# Tuning an antibody against a Cro/Cl family regulator

The target is a Cro/Cl family transcriptional regulator, or possibly one domain of it.

Target sequence: MRNNLKYYRELRGLTTRELAKRSRVSQAHIVFIEQEKRAPTIPIARRIAKALDCELDEIFPEEYEHLKI

The binder is an antibody Fv with a heavy chain (HC) and a light chain (LC).

Starting design: VH: EVQLVESGGGLVQPGGSLRLSCATSGYDFDLSIIHWVRQAPGKGLEWVASILPGLEKTNYNQRFKGRFTISLDKSKRTAYLQMNSLRAEDTAVYYCASEQQKILEYWGQGTLVTVSS VL: DIQMTQSPSSLSASVGDRVTITCRASQSLSFFGVQNLHWYQQKPGKAPKVLISYASSLESGVPSRFSGSGSGTDFTLTISSLQPEDFATYYCQHQRGRVATFGQGTKVEIK

In silico complex, binder last:
Amino acid sequence: MRNNLKYYRELRGLTTRELAKRSRVSQAHIVFIEQEKRAPTIPIARRIAKALDCELDEIFPEEYEHLKI
Amino acid sequence: EVQLVESGGGLVQPGGSLRLSCATSGYDFDLSIIHWVRQAPGKGLEWVASILPGLEKTNYNQRFKGRFTISLDKSKRTAYLQMNSLRAEDTAVYYCASEQQKILEYWGQGTLVTVSS
Amino acid sequence: DIQMTQSPSSLSASVGDRVTITCRASQSLSFFGVQNLHWYQQKPGKAPKVLISYASSLESGVPSRFSGSGSGTDFTLTISSLQPEDFATYYCQHQRGRVATFGQGTKVEIK
């Protein structure tokens, strides 16, 4: 639930729309994840991490620490 | 005006320790990545370590892991490089640089570390 | 690990010459259609200064005689008409995650 998505997106200088385009995840879905209203699935989380050039566990440290890419 | 100012360099004996400082101002400290990059006399640039101030996440060149530690003090907007077990090959000018969206845009003047008997 | 090799390691040239420096990466530097390769100039006793970002984008205040090109693994910095202030060392650099990797440098000297 808690995540660093907004922080890393801003670090990369991307709008939610630009991240949506790169990750192929809808803008609405990215907004919900940033607001902590929705946890992403493993495939969605991996696409977001790749689009941000970040490790999965940097963005989603508590919910995904056991996940493998 | 963006400024990065390194300090703490000097002469140290092999096996010794030294802590470098990088005082920063004029940009958003939390939304950048601070890097230490060194340059031995007459040689090229070598990346040493980085820290993400907003989350205090570190990364190291594997050559220096275990001997060098990067850290920061957010209240002073300052990054540090603790160097232990120093060797003659560590003699270099040490730069701090601020990464803005993947570009090492701002650099300090460098501080010289000399490791010699 | 990404290795970057510049050619040549050094060169001598005269004012007015066209200078070409290459950078070859051990793996592709393309990231979502963007080439994550940057060029820096360093004069003696000074910190490096970025000239070209993302392979081909000229940084503010950099003279138009500087240009960059390339993609994937092969990149080129060109100085179309060398000026006295251009005698310096040039580095290519790649940024991935929070890691910076530099080429070994190319020293451009007066002939």

The site spans two stretches of helix and loop, roughly Asn4 to Gly13 and Arg46 to Glu58. Binder residues are marked HC or LC and numbered sequentially along each chain; unmarked residues are the target's. The complexes are computer models, and every outcome is a prediction drawn from them, not a measurement. Each mutant is built on the running best, initially the starting design, and compared with it.

## 1. HC 33 and 54

HC Ile33 rests against Leu11, and the backbone of HC Gly54 hydrogen-bonds to Tyr7. What follows from HC Ile33 to Met with HC Gly54 to Asp?

Computed binding falls sharply. No reliable complex emerges, so new contacts cannot be read. Glycine may permit a backbone shape that other residues resist, but either substitution could be responsible.

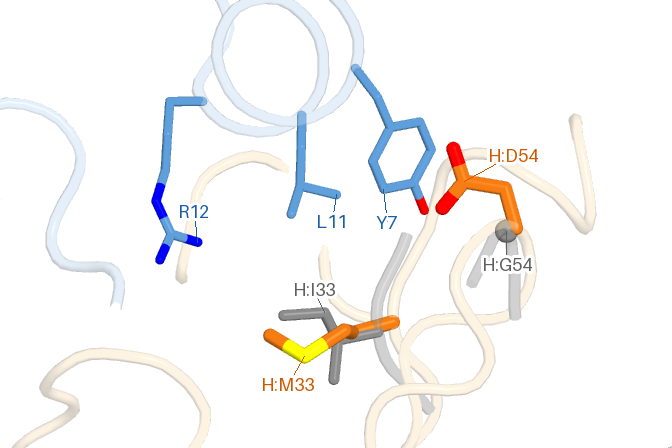
HC Gly54 to Asp and HC Ile33 to Met are overlaid on the earlier pose near Tyr7, Leu11 and Arg12, with old side chains gray, new ones orange and target residues blue. Each close-up shows one of several predicted models, with close polar atoms joined by dashes; some don't hold up in repeat predictions, and the text doesn't count them.

## 2. HC 32 and LC 31, 32 and 96

LC Phe31 lies against Ala51 and Asp53, and LC Phe32 against Arg22, Lys50 and Ala51. HC Ser32 grazes Leu11, and LC Arg96 grazes Asp53. How does a mutant fare with HC Ser32 to Leu, LC Phe31 to Tyr, LC Phe32 to Glu and LC Arg96 to His?

It ranks worse, and its placement is uncertain. Trading a packed ring for a carboxylate is one plausible cost among the four changes.

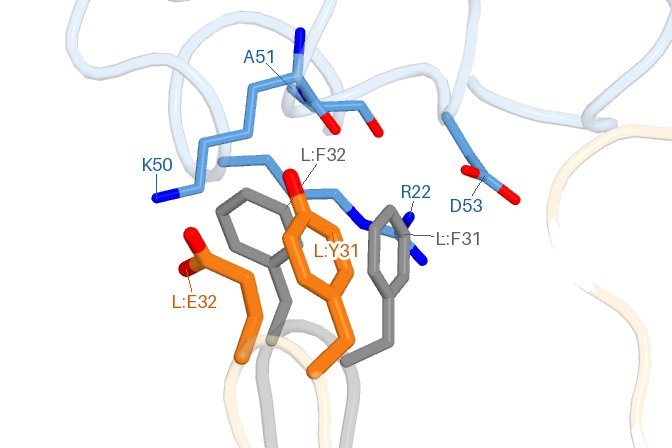
LC Phe32 to Glu and LC Phe31 to Tyr are overlaid on the earlier pose beside Arg22, Lys50, Ala51 and Asp53.

## 3. HC 54 and LC 32

Is there room for HC Gly54 to Ala, at the hydrogen bond to Tyr7, together with LC Phe32 to Leu, beside Arg22, Lys50 and Ala51?

The pair is predicted to be very damaging and yields no dependable pose. Even a methyl group may disturb the glycine's loop, though the lost ring could also matter.

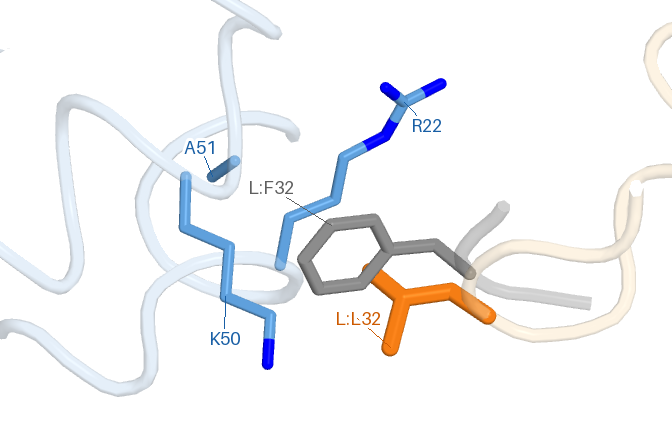
LC Phe32 to Leu is overlaid on the earlier pose near Arg22, Lys50 and Ala51.

## 4. HC 55 and LC 97

HC Leu55 nestles against Asn4, Tyr7 and Tyr8, while the LC Gly97 backbone hydrogen-bonds to Asp53. What do HC Leu55 to Glu and LC Gly97 to Val do?

Predicted affinity is far lower, and the model settles on no clear arrangement. A charge is probably ill suited to the tyrosine rings, and branched valine may strain the LC loop.

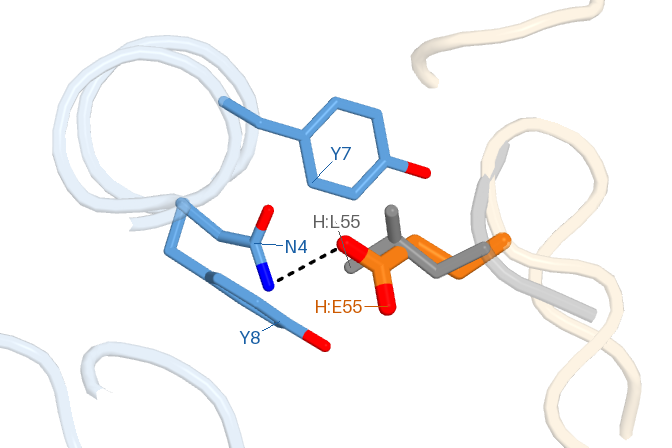
HC Leu55 to Glu is shown with Asn4, Tyr7 and Tyr8.

## 5. HC 32 and LC 32

HC Ser32 only brushes Leu11, whereas LC Phe32 meets Arg22, Lys50 and Ala51. What happens when both grow, through HC Ser32 to Lys and LC Phe32 to Trp?

The mutant ranks far worse. Crowding at either spot is possible, but there is no trustworthy pose to confirm it.

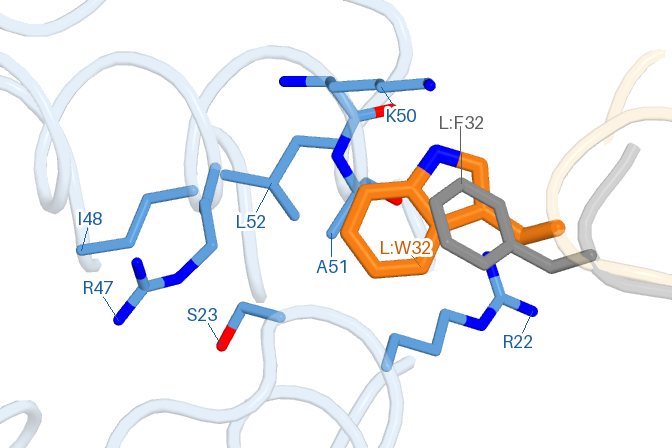
LC Phe32 to Trp is overlaid on the earlier pose among residues including Arg22, Arg47, Lys50 and Ala51.

## 6. HC 52 and 100

HC Leu52 touches Tyr7, Tyr8 and Leu11, and HC Gln100 has no stable partner. What comes of HC Leu52 to Val with HC Gln100 to Arg?

Computed binding goes up, and this mutant becomes the running best. The valine touches only Tyr7, and the arginine finds no steady contact. Elsewhere, Arg12 gains a salt bridge from HC Glu99 and a hydrogen bond from the LC Gly97 backbone. The smaller side chain may let the loops settle differently, though the substitutions are not separated.

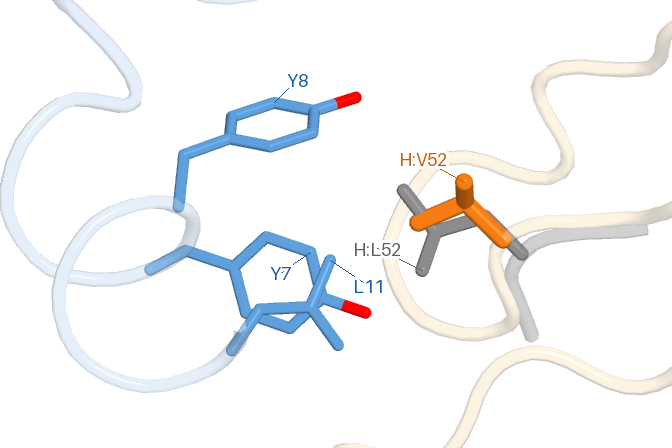
HC Leu52 to Val is shown with Tyr7, Tyr8 and Leu11.

## 7. HC 52, 55 and 100 and LC 97

HC Val52 touches Tyr7, HC Leu55 now touches Asn4 and Tyr8, HC Arg100 is unpartnered, and the LC Gly97 backbone bonds to Arg12 and Asp53. How do HC Val52 to Ile, HC Leu55 to Phe, HC Arg100 to Gln and LC Gly97 to Arg perform together?

They rank worse. The isoleucine adds Leu11, the phenylalanine adds Tyr7, and LC Arg97 forms a salt bridge with Glu55 but loses the Arg12 bond. Extra bulk near the tyrosines may cost more than these contacts return.

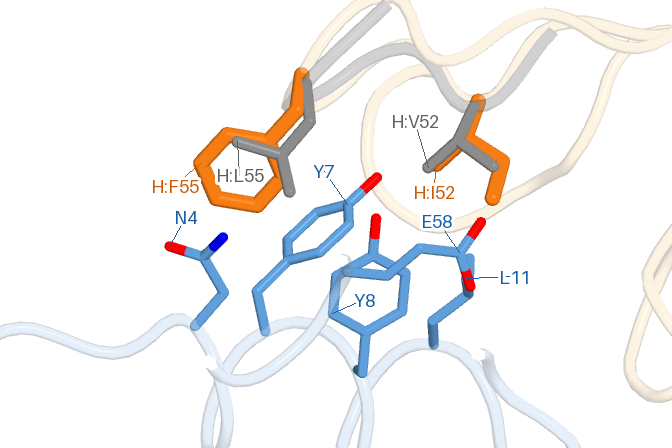
HC Leu55 to Phe and HC Val52 to Ile are shown with Asn4, Tyr7, Tyr8 and Leu11.

## 8. HC 99 and LC 32

HC Glu99 pairs with Arg12, and LC Phe32 covers Arg22, Lys50 and Ala51. What is the effect of HC Glu99 to Trp and LC Phe32 to Asp?

Predicted affinity drops steeply. The tryptophan lies against Leu11 and Arg12, but the aspartate only skims Lys21 and Arg22, and HC Lys102 and LC Phe31 both leave Asp53. Losing ring packing and salt bridges together probably outweighs the new contacts.

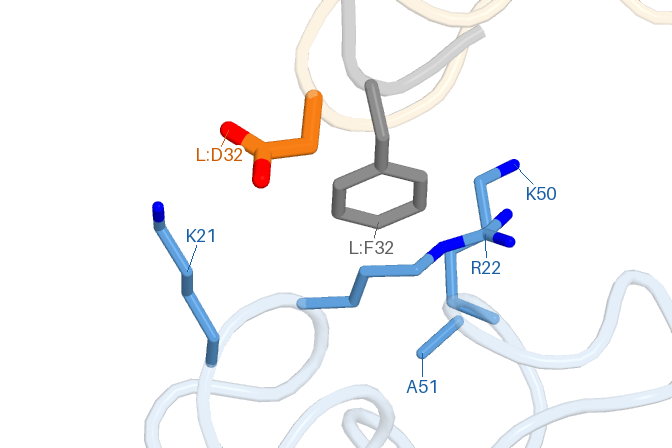
LC Phe32 to Asp is shown with Lys21, Arg22, Lys50 and Ala51.

## 9. HC 33, 54 and 101 and LC 97

HC Ile33 touches Leu11 and HC Gln101 touches Gly13. The HC Gly54 backbone bonds to Tyr7, and that of LC Gly97 to Arg12 and Asp53. What results from HC Ile33 to Leu, HC Gly54 to Ile, HC Gln101 to Arg and LC Gly97 to Asn?

The set is predicted to be very harmful. HC Leu33 keeps Leu11, and HC Arg101 adds contacts with Leu11 and Arg12. However, LC Asn97 bonds only to Asp53, and HC Ile54 presses on Tyr7 without the hydrogen bond. All three replacements of HC Gly54 accompany large losses, suggesting that glycine matters there.

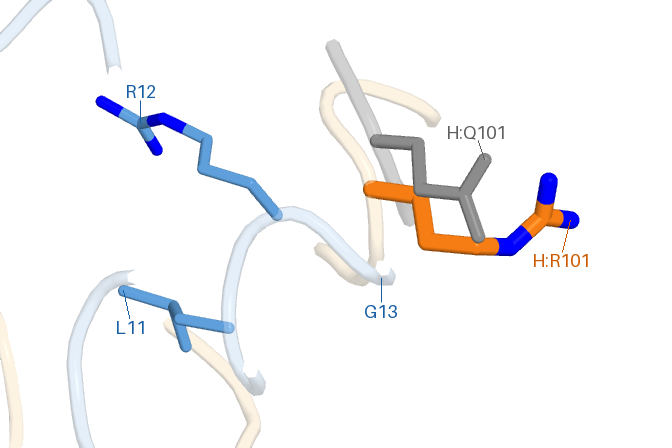
HC Gln101 to Arg is shown with Leu11, Arg12 and Gly13.

## 10. HC 32 and 55

HC Ser32 sits at the edge of Leu11, and HC Leu55 lies against Asn4 and Tyr8. What about HC Ser32 to Asp with HC Leu55 to Gln?

Computed binding goes far down, with no convincing pose. As with glutamate, a polar group at HC 55 may suit the aromatic patch poorly, although every replacement of HC Ser32 also comes in a mutant that ranks worse.

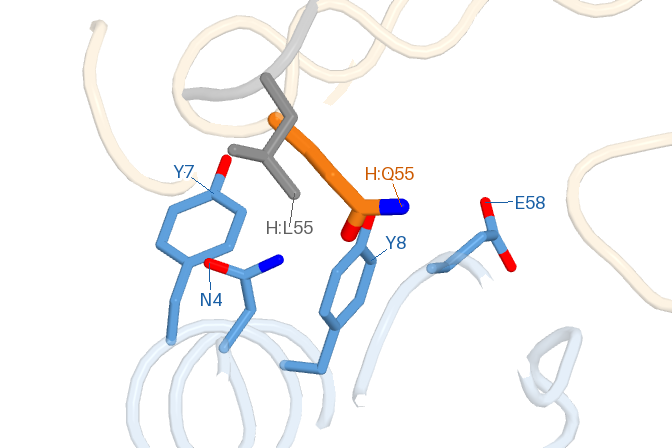
HC Leu55 to Gln is overlaid on the earlier pose near Asn4, Tyr7 and Tyr8.

## 11. HC 55 and LC 32

HC Leu55 meets Asn4 and Tyr8, and LC Phe32 meets Arg22, Lys50 and Ala51. What if they trade side chains, through HC Leu55 to Phe and LC Phe32 to Leu?

Predicted affinity is lower. HC Phe55 adds Tyr7, but LC Leu32 no longer reaches Arg22, and LC Gly97 loses its bond to Arg12. Both remain hydrophobic, so shape probably matters in at least one spot.

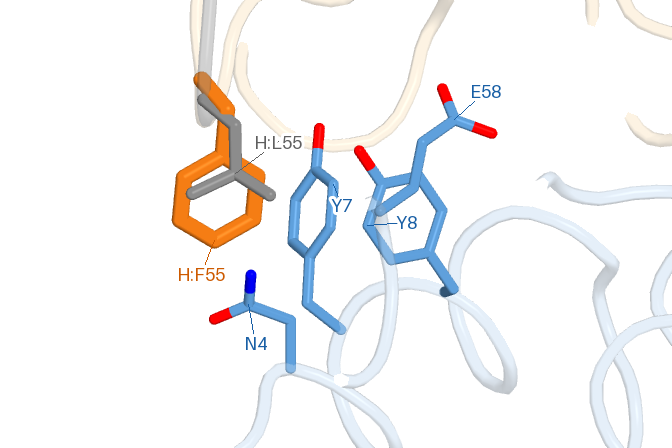
HC Leu55 to Phe is shown with Asn4, Tyr7 and Tyr8.

## 12. HC 53 and LC 97

HC Pro53 grazes Tyr7, and the LC Gly97 backbone bonds to Arg12 and Asp53. How do HC Pro53 to Val and LC Gly97 to Arg fare?

They are predicted to be advantageous and enter the running best. The binder shifts, and LC Arg97 forms salt bridges with Glu55 and Asp57 while touching Glu58. LC Phe31 moves onto Cys54 and Glu55, HC Glu99 releases Arg12, and HC Val53 still only grazes Tyr7. A positive charge plausibly suits this acidic stretch, but the same arginine appears in mutant 7, so its value seems to depend on the accompanying changes.

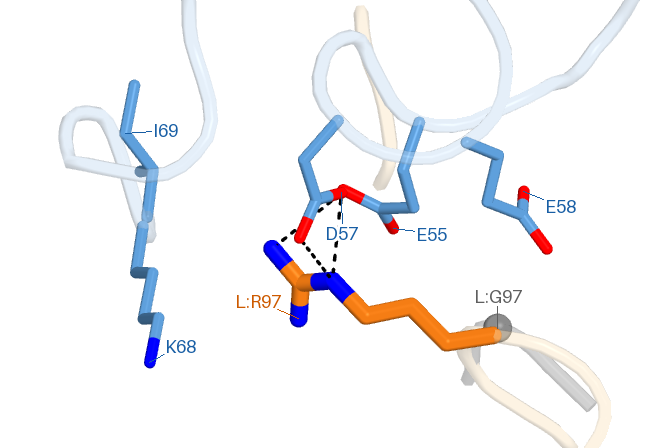
LC Gly97 to Arg is shown near Glu55, Asp57 and Glu58, with the old binder overlaid on the new pose.

## 13. HC 105 and LC 32

LC Phe32 now lies against Arg46 and Lys50, while HC Glu105 has no lasting target contact. What do HC Glu105 to Asp and LC Phe32 to Tyr change?

Computed binding is about level, so neither is kept. The tyrosine holds Lys50 but not Arg46, and the aspartate stays unpartnered. Preserving a ring of similar size probably makes the exchange tolerable.

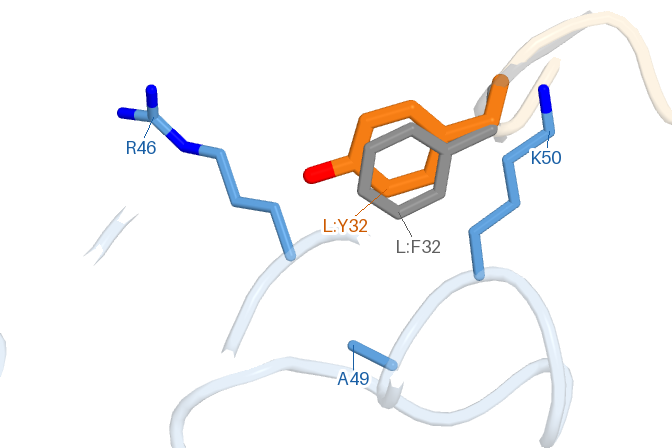
LC Phe32 to Tyr is shown with Arg46, Ala49 and Lys50.

## 14. HC 52 and LC 100

HC Val52 touches Tyr7, and LC Ala100 makes no steady contact. What follows from HC Val52 to Leu with LC Ala100 to Ser?

The mutant ranks far worse. The leucine regains Tyr8 and Leu11, but the binder shifts, taking LC Phe31 off Cys54 and Glu55 and HC Gln101 off Arg12. Together with mutants 6 and 7, this suggests that larger residues at HC 52 hinder seating. The serine finds no partner, though it could act indirectly.

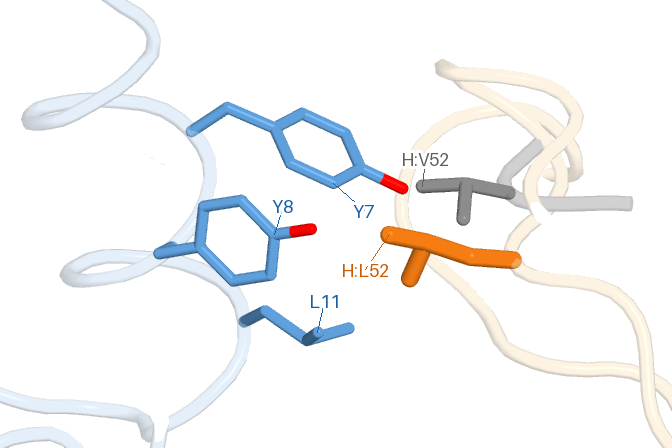
HC Val52 to Leu is shown with Tyr7, Tyr8 and Leu11.

## 15. HC 30 and 101 and LC 32 and 35

The HC Asp30 backbone bonds to Tyr7, HC Gln101 touches Arg12, LC Phe32 touches Arg46 and Lys50, and LC Gln35 is unpartnered. What do HC Asp30 to Glu, HC Gln101 to Thr, LC Phe32 to Tyr and LC Gln35 to Asn do together?

Predicted affinity is higher, and all four join the running best. The substituted positions gain no contacts, and LC Tyr32 keeps only Lys50. However, HC Arg100 now lies against Leu11 and hydrogen-bonds to the backbone of Glu10 and Leu11, near a helix end where free carbonyls welcome a positive group. The shorter neighboring threonine may allow this, though no mutant tests it alone.

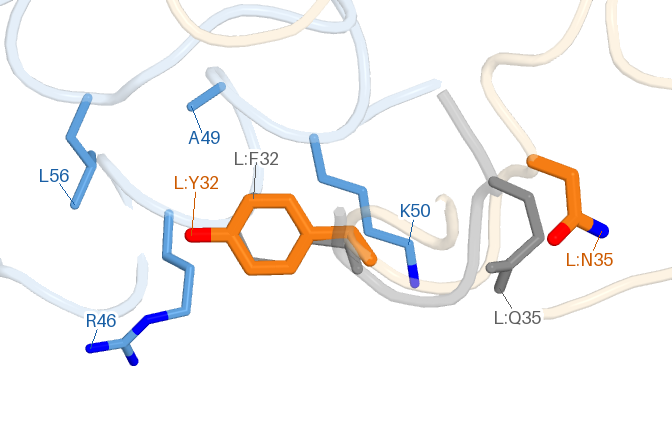
LC Phe32 to Tyr and LC Gln35 to Asn are shown with Arg46, Ala49, Lys50 and Leu56.

## 16. HC 53 and 55 and LC 36 and 96

HC Val53 brushes Tyr7, and HC Leu55 touches Asn4, Tyr7 and Tyr8. LC Asn36 hydrogen-bonds to Asp53, and LC Arg96 pairs with Glu55. How does a mutant rank with HC Val53 to Leu, HC Leu55 to Phe, LC Asn36 to Asp and LC Arg96 to Lys?

It ranks worse. Both HC positions keep their partners, but the pose moves and HC Arg100 leaves Glu10 and Leu11. LC Lys96 loses the salt bridge, and LC Asp36 loses Asp53, plausibly because like charges repel.

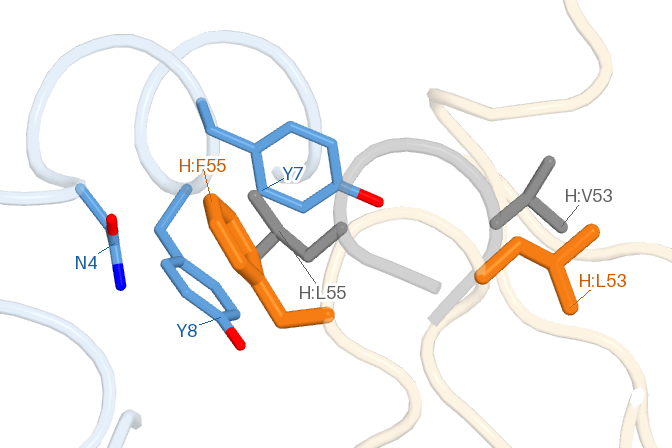
HC Leu55 to Phe and HC Val53 to Leu are shown with Asn4, Tyr7 and Tyr8.

## 17. HC 30, 100 and 102 and LC 32

The HC Glu30 backbone bonds to Tyr7, HC Arg100 engages Glu10, Leu11 and Arg12, HC Lys102 forms a salt bridge with Asp53, and LC Tyr32 touches Lys50. What comes of HC Glu30 to Asp, HC Arg100 to Gln, HC Lys102 to Ala and LC Tyr32 to Phe?

Computed binding goes down steeply. HC Asp30 keeps its bond and LC Phe32 adds Arg22 and Ala51, but HC Gln100 and HC Ala102 hold nothing steadily, and the binder shifts. Removing both long, positive side chains is the likeliest cause.

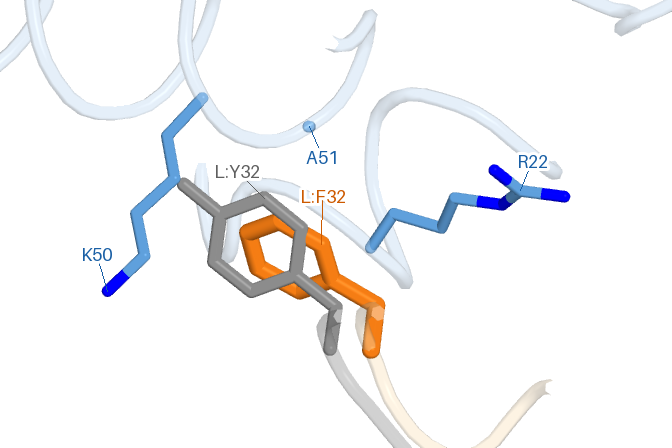
LC Tyr32 to Phe is shown near Arg22, Lys50 and Ala51, with the old binder overlaid on the new pose.

## 18. HC 105 and LC 98

LC Arg98 forms a salt bridge with Glu58, and HC Glu105 remains unpartnered. What is the effect of HC Glu105 to Asp and LC Arg98 to Ser?

The pair is predicted to be harmless but no improvement, and is not carried forward. The serine only brushes Glu58, and HC Lys102 loses its salt bridge with Asp53. LC Arg97 now touches Glu58, which may partly compensate.

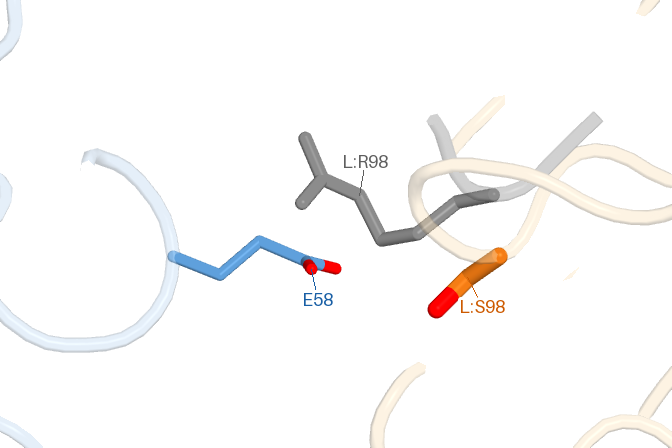
LC Arg98 to Ser is shown with Glu58.

## The overall best and what the target wants

Mutant 15, which includes the substitutions of mutants 6 and 12, is the overall best. It ranks far better than the starting design, and its interface is modeled with confidence.

Its sequence: VH: EVQLVESGGGLVQPGGSLRLSCATSGYDFELSIIHWVRQAPGKGLEWVASIVVGLEKTNYNQRFKGRFTISLDKSKRTAYLQMNSLRAEDTAVYYCASERTKILEYWGQGTLVTVSS VL: DIQMTQSPSSLSASVGDRVTITCRASQSLSFYGVNNLHWYQQKPGKAPKVLISYASSLESGVPSRFSGSGSGTDFTLTISSLQPEDFATYYCQHQRRRVATFGQGTKVEIK

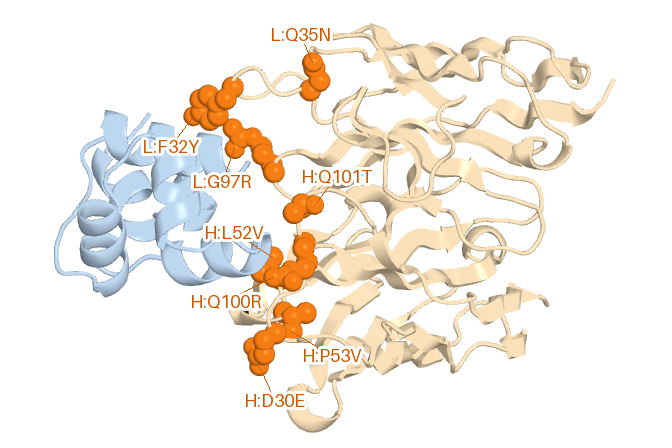
The final complex is shown with the target pale blue, the binder pale orange and side chains that differ from the start as orange spheres.

Every mutant combines substitutions, so preferences at single positions are inferences. Around Tyr7, Tyr8 and Leu11, the predictions favor modest aliphatic side chains: HC Leu31, HC Ile33, HC Val52 and HC Leu55. They also favor glycine at HC 54, whose backbone bonds to Tyr7, and arginine at HC 100, against the backbone of Glu10 and Leu11.

Along Asp53 to Glu58, they favor positive or hydrogen-bonding groups. HC Lys102, LC Asn36 and LC Tyr54 meet Asp53, while LC Arg96 and LC Arg97 meet Glu55. The salt bridge from LC Arg98 to Glu58 appears dispensable. Rings complete the interface, with LC Phe31 on Cys54 and Glu55, and tyrosine or phenylalanine at LC 32 against Lys50.

The predictions argue against larger residues at HC 32, 52 or 54, polar residues or phenylalanine at HC 55, acids, leucine or tryptophan at LC 32, an acid facing Asp53, and removing the charges at HC 100 and 102 together.